Substitutions in a minibinder against a Kazal-like domain from Cytophagales

Target, a Kazal-like domain-containing protein (possibly just one domain of it): MRYLNFIVLLVVFSCKEEQECIIVEVTDPKPCTYHYQPVCGCNEVTYGNACAAESAGVMTYSEGECE

Starting binder, 94 residues: PALALMRAKIEAARAKAIAALEEMGGERAERLRRMIEELVRAVSPSDMRRLRQNLLEVHRMLEQGRERGEEEEALEGAEQMLEAMRRRIERKRQ

Computed backbone of the complex, before any changes:
């Protein structure tokens, strides 16, 4: 039943890749807290928190520092 | 030509962050200044864009702290961001 392992692996791969990294223009960024709760922007930059990423125009990010 | 342009952009971001730190003064600010100098010296071409963005973020955070009387919080947040970049550079050193 080695074929079933291939099918499961393929399904897992197809669940991940959607979002293009679009950086929007931010003309009046809001103040953010200084708390360090890092996110990794889609542009592969670590921001100190989600607010900081959004203030830079990076609206797509994941929790944690970039690898 | 592309590397020289990115280096110039890093120097501009560095200058902004350093100026904000000098306005604040103190041992923590001086420690962060030295850390920024080390990062700029050590950064490889593959991390230059990331470093530039981090320095701009540090600058914005420090300016907000100065404007709002929240300098200690801003310095702590900036330090954590710079430490994260240092860890990344150390992991990718060749």
């Amino acid at each position: 039943m080695r074929y079933l392992n291939f099918i499961v692996l393929l399904v897992v791969f197809s669940c991940k890749e959607e979002q293009e990294c679009i950086i929007v223009e931010v003309t009046d960024p809001k103040p953010c807290t200084y708390h360090y709760q890092p996110v990794c922007g889609c542009n592969e930059v670590t921001y100190g928190n989600a607010c900081a990423a959004e203030s830079a125009g990076v609206m797509t990010y994941s929790e944690g520092e970039c690898e | 030509p592309a590397l020289a342009l990115m280096r110039a952009k890093i120097e501009a971001a560095r200058a902004k962050a350093i100026a904000a730190l000098e306005e604040m003064g103190g041992e923590r600010a001086e420690r962060l200044r030295r850390m920024i100098e080390e990062l700029v010296r050590a950064v490889s071409p593959s991390d230059m864009r990331r470093l530039r963005q981090n320095l701009l973020e540090v600058h914005r955070m420090l300016e907000q702290g100065r404007e709002r009387g929240e300098e200690e919080e801003a310095l702590e947040g900036a330090e954590q961001m710079l430490e994260a970049m240092r860890r990344r550079i150390e992991r990718k050193r060749q």

The site comprised the target's E44–Y47 strand, nearby loops and the C-terminal tail. The binder's third helix lay along the strand, its fourth reached target Y36, E65 and E67, and both helices and their connecting loop surrounded target Y34. Nothing was assayed: all structures and binding effects here were model predictions. Substitutions were made in the binder, each time on the current lead, initially the starting design.

1. M61V left predicted binding about the same. Methionine, in the third helix, had packed against target Y34, while the shorter valine made no lasting contact. Some contacts elsewhere disappeared and others formed, including a hydrogen bond from binder R87 to target Y36, which may have compensated. The lead was unchanged.

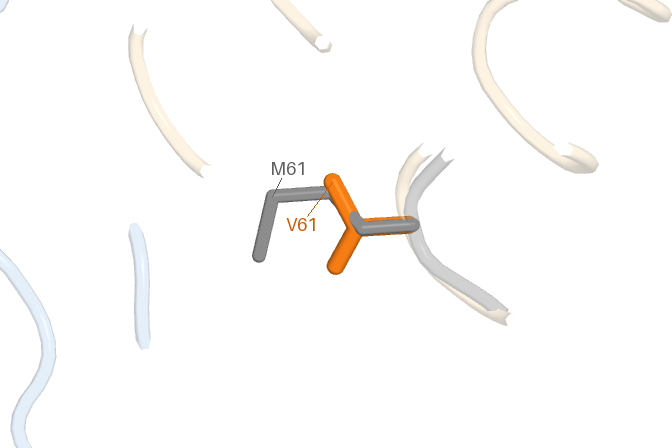
M61V, with the old binder laid onto the new pose and no target residue near enough to draw; close-ups show old side chains in gray, new ones in orange and target residues in blue. Each close-up shows one of several predicted models, with close polar atoms joined by dashes; the description keeps to bonds found in a majority of the models.

2. E70K with K92R was predicted to weaken binding. Binder E70, in the connecting loop, had hydrogen-bonded to and packed against target Y34, while K92 only grazed target E67. The model could not place the variant confidently. Lysine cannot accept a hydrogen bond, a possible explanation, but neither substitution was isolated, and both were dropped.

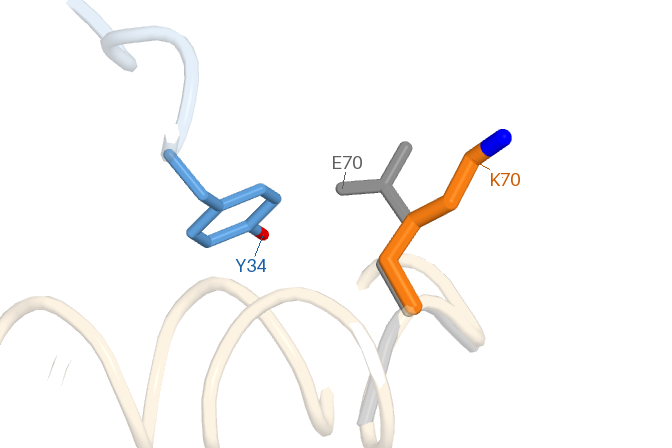
E70K beside target Y34, with the variant laid onto the earlier pose.

3. R88P made the binder less likely to bind, by the model. The arginine, in the fourth helix, had hydrogen-bonded to the backbone of target E67, and no reliable pose emerged without it. Proline offers no such donor and may also have distorted the helix. R88 stayed.

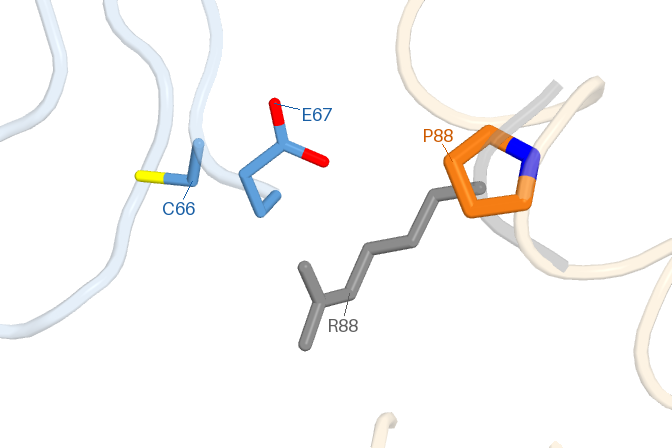
R88P near target C66 and E67, with the variant laid onto the earlier pose.

4. E57K was predicted to weaken binding greatly. The glutamate, in the third helix, had only brushed target A52, and with lysine the binder's placement became uncertain. That faint contact did not explain the loss, though a long, charged side chain may have fitted poorly against the strand. It was discarded.

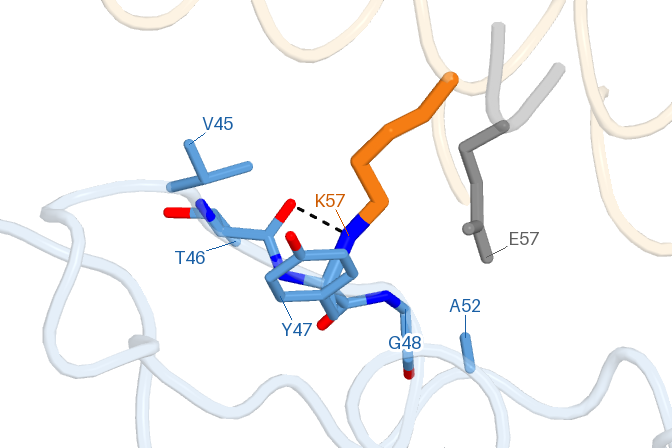
E57K with target V45, T46, Y47, G48 and A52.

5. E57Q produced a large predicted gain in binding. Where glutamate had hardly reached the target, glutamine hydrogen-bonded to the backbone of T46 and G48 and packed against Y47. Its neutral amide can both donate and accept hydrogen bonds, probably suiting exposed backbone better than either charged residue. Binder R88 also gained a bond to the target's C66 backbone, while N54 lost its bond to T46 and R50 its packing on E44. This became the current lead.

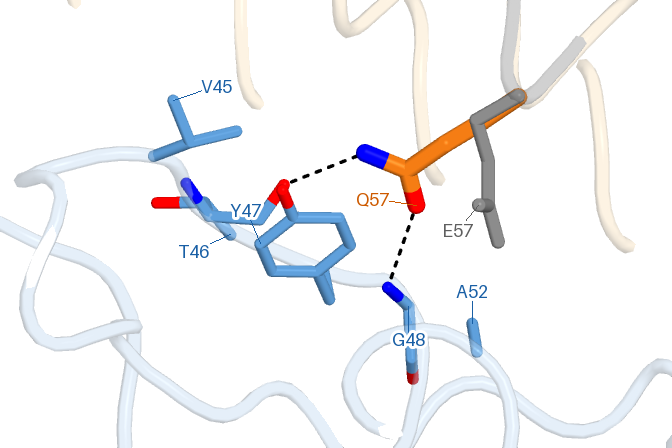
E57Q with target V45, T46, Y47, G48 and A52.

6. E70D made little difference to predicted binding. Aspartate kept the hydrogen bond and packing with target Y34, suggesting that the loop could accommodate a shorter acid. Binder G65 and R88 lost bonds to target Y34 and C66 respectively, without evident cost. The lead kept E70.

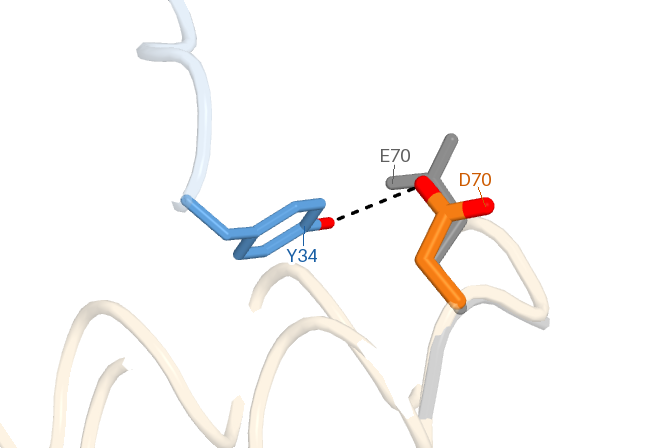
E70D beside target Y34.

7. With Q64R, the design was far less likely to bind, by the model. Glutamine, in the third helix, had packed against target P31 and Y34 and hydrogen-bonded to Y34 and the C32 backbone. Arginine merely skimmed Y34, and binder R50 lost its bond to the target's E44 backbone. The larger, charged group apparently could not fit where the amide had. Q64 was retained.

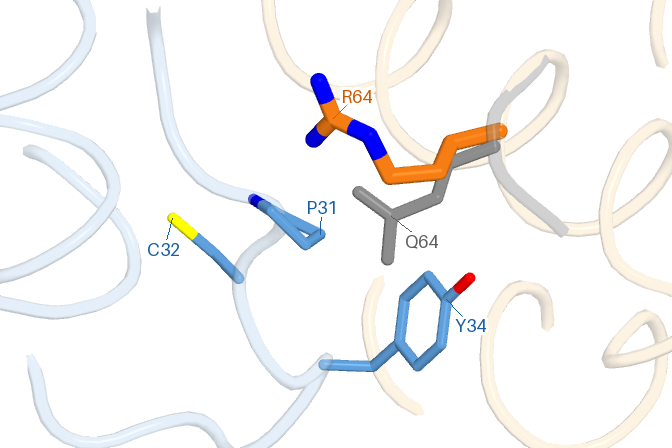
Q64R with target P31, C32 and Y34.

8. Q53M was predicted to strengthen binding. Both side chains packed against target V45 from the third helix, and binder R88 lost its bond to target C66, so the contacts alone did not explain the gain. Nonpolar methionine was plausibly a better partner for valine than a polar amide. The design became the current lead.

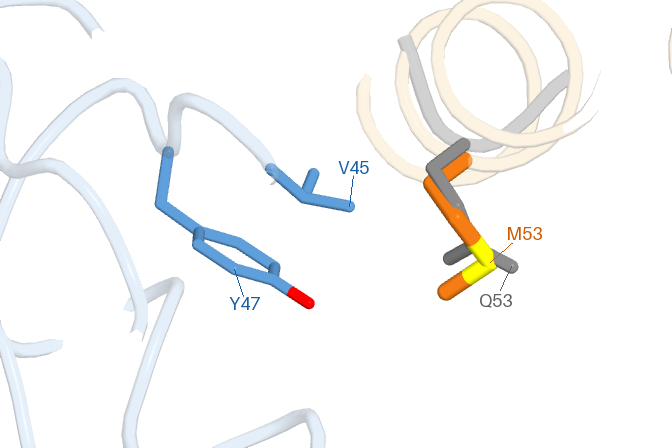
Q53M with target V45 and Y47.

9. R87Y sharply weakened predicted binding. Arginine, in the fourth helix, had formed a salt bridge with target E65, which uncharged tyrosine could not replace. Contacts also shifted elsewhere: binder R50 exchanged target E44 for E67, R60 lost its bond to the target's K30 backbone, and Q80 and A84 gained contacts with target Y36. The salt bridge may have helped hold the binder's orientation. R87 stayed.

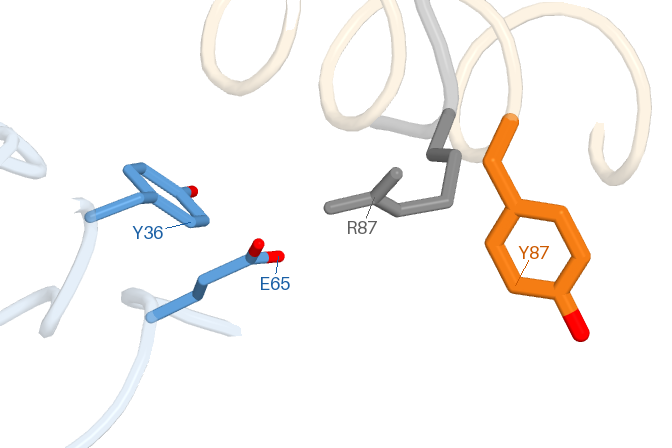
R87Y with target Y36 and E65.

10. Q57E, restoring the original residue, left the design much less likely to bind, by the model. The backbone bonds to target T46 and G48 and the packing on Y47 gave way to a marginal touch on A52. Binder R49 gained a salt bridge with target E44, while R60 lost its bond to target K30. The reversal supported the need for an amide here, and the lead kept Q57.

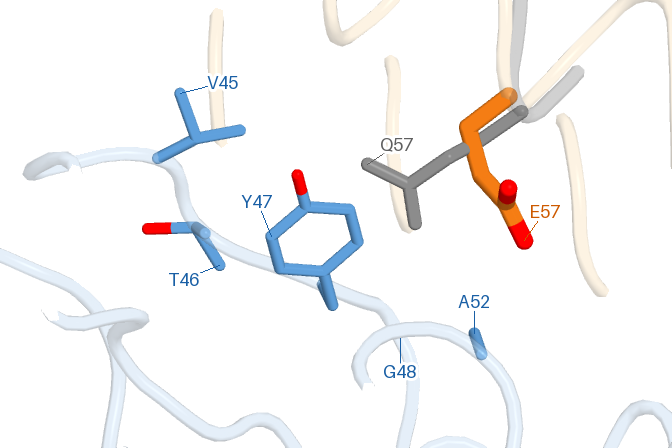
Q57E with target V45, T46, Y47, G48 and A52.

11. R60M with K92I was predicted to weaken binding substantially. Binder R60, in the third helix, had packed against target P29 and hydrogen-bonded to the K30 backbone, and methionine did neither. Position 92 made no persistent contact before or after. Losing the arginine was the likelier cause, though the pairing left this unproven. Neither was kept.

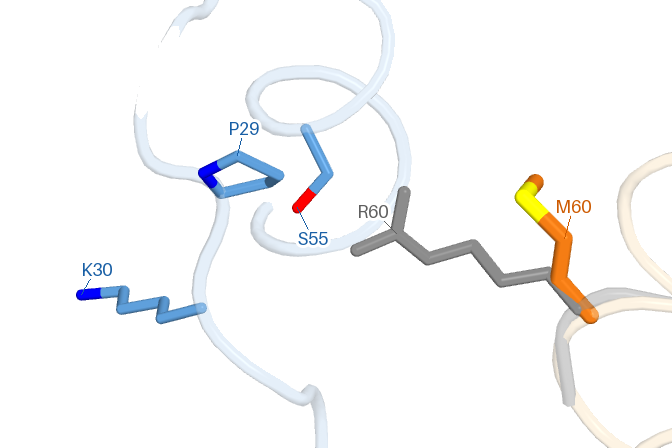
R60M with target P29, K30 and S55.

12. R88E brought a steep fall in predicted binding. The arginine had bonded to the backbone of target E67, and the variant had no dependable pose. Glutamate, like proline, lacks a side-chain donor, and it may also have been repelled by the acidic tail. It was discarded.

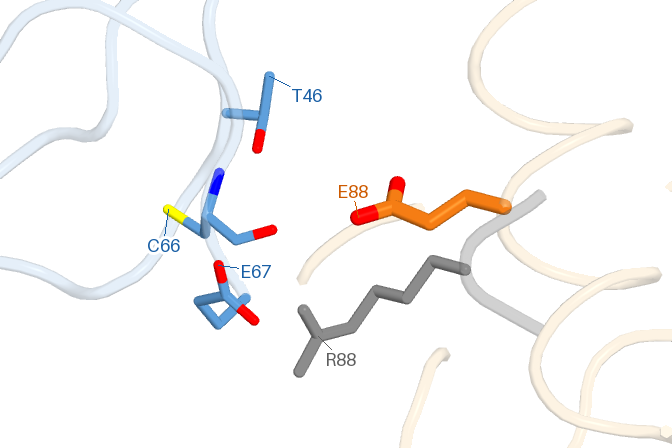
R88E with target T46, C66 and E67.

13. R66L with M81L made the design more likely to bind, by the model. Position 66, in the third helix, made no sustained target contact with either residue. In the fourth helix, M81 had packed against target Y36, and leucine reached both Y36 and T46. Binder N54 regained its bond to the T46 backbone, and A84 packed against target E65. Branched leucine may have filled the space better, but neither substitution was tested alone. Both entered the current lead.

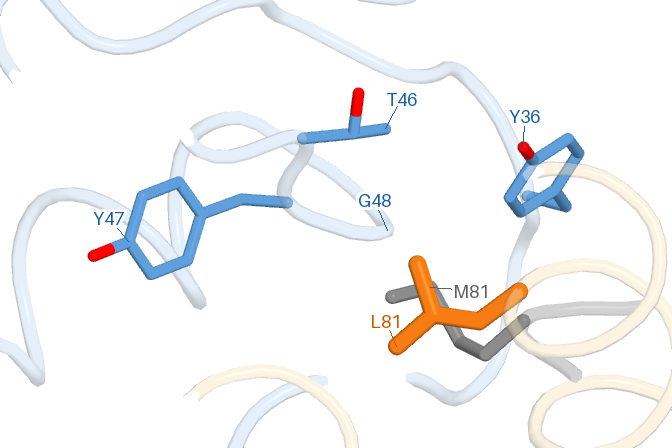
M81L with target Y36, T46, Y47 and G48.

14. R68H left the design about as likely to bind, by the model. Arginine, late in the third helix, had packed against target P31, and histidine lost that contact, suggesting that it contributed little. The lead was unchanged.

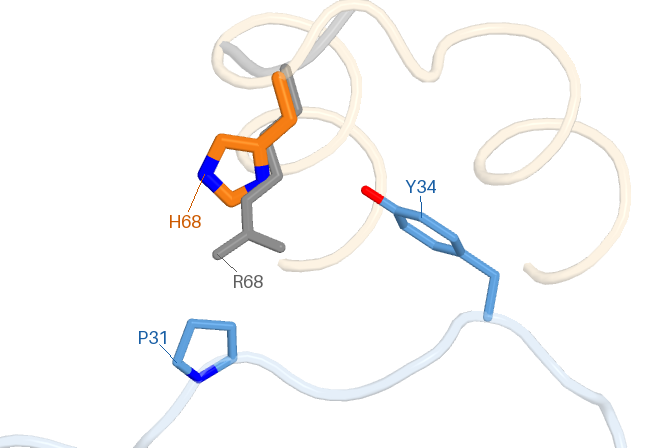
R68H with target P31 and Y34.

15. E70S had no clear effect on predicted binding. Serine, like both acids, hydrogen-bonded to and packed against target Y34. A hydrogen-bonding partner therefore seemed sufficient, without negative charge. E70 remained.

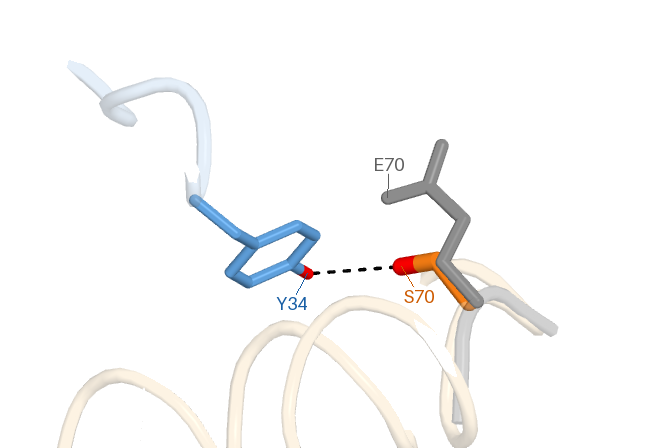
E70S beside target Y34.

16. R68Q was predicted neither to strengthen nor to weaken binding appreciably. Glutamine gave up the packing on target P31, again implying that this contact and the positive charge were dispensable. It was not adopted.

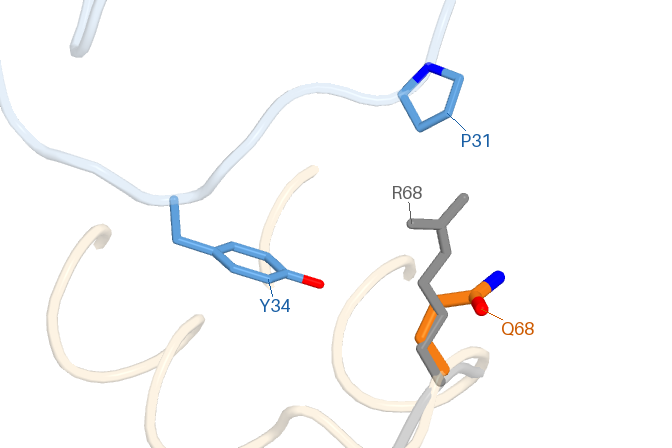
R68Q with target P31 and Y34.

17. Predicted binding also held level with R68K. Lysine kept the charge but only grazed target P31, where arginine had packed, consistent with a tolerant position at the interface's edge. The lead kept R68.

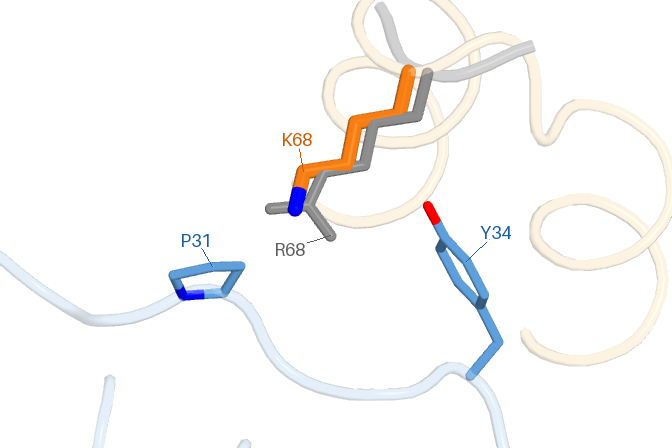
R68K with target P31 and Y34.

18. R88K with R91F was predicted to weaken binding. Lysine preserved the bond to the target's E67 backbone, while phenylalanine lost R91's light contact with target C66 and E67. Binder R50 and N54 lost their bonds to the target strand, although R50 gained packing on E44. Reduced positive charge near the acidic tail may have mattered, but the two effects could not be separated. Both were dropped.

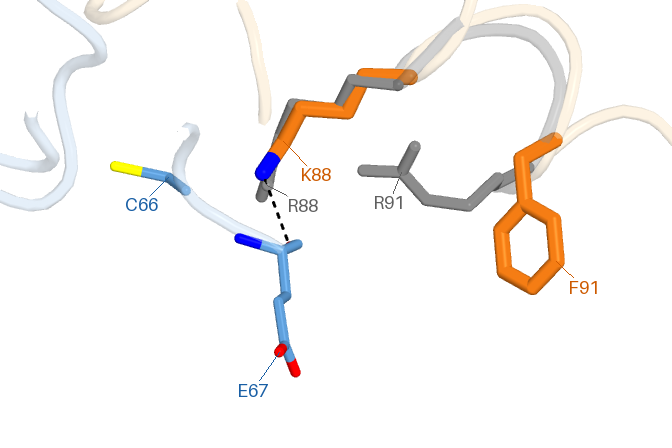
R88K and R91F with target C66 and E67.

The best design overall was design 13, carrying Q53M, E57Q, R66L and M81L. It was far more likely to bind than the start, by the model, and its interface was confidently predicted.

Final sequence: PALALMRAKIEAARAKAIAALEEMGGERAERLRRMIEELVRAVSPSDMRRLRMNLLQVHRMLEQGLERGEEEEALEGAEQLLEAMRRRIERKRQ

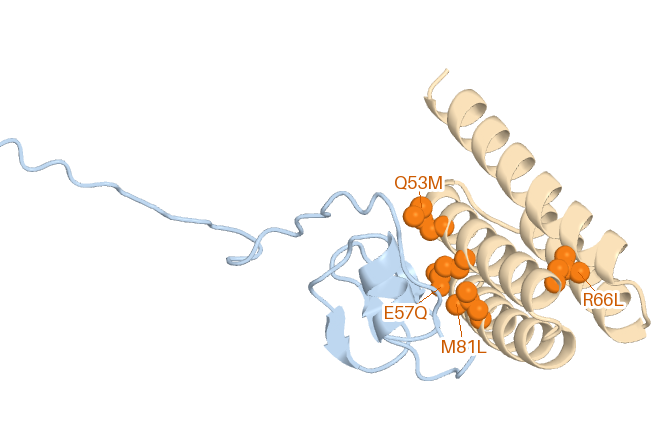
The final complex, with the target in pale blue, the binder in pale orange and side chains that differ from the start as orange spheres.

Against this target, the predictions favored neutral amides at binder positions 57 and 64: Q57 for the target's T46 and G48 backbone, and Q64 for C32 and Y34. They favored arginines at 87 and 88 facing the acidic tail, and methionine at 53 against target V45. Paired substitutions gave less certain support for leucine at 81, against target Y36 and T46, and for keeping R60 and R91. Binder R49, R50 and N54 bonded to the backbone of target N43, E44 and T46 respectively, but were never varied.

Position 68 tolerated every replacement tried, 61 accepted valine, and 70 accepted aspartate or serine, both of which still bonded to target Y34. The predictions argued against either charge at 57, arginine at 64, tyrosine at 87, and proline or an acid at 88.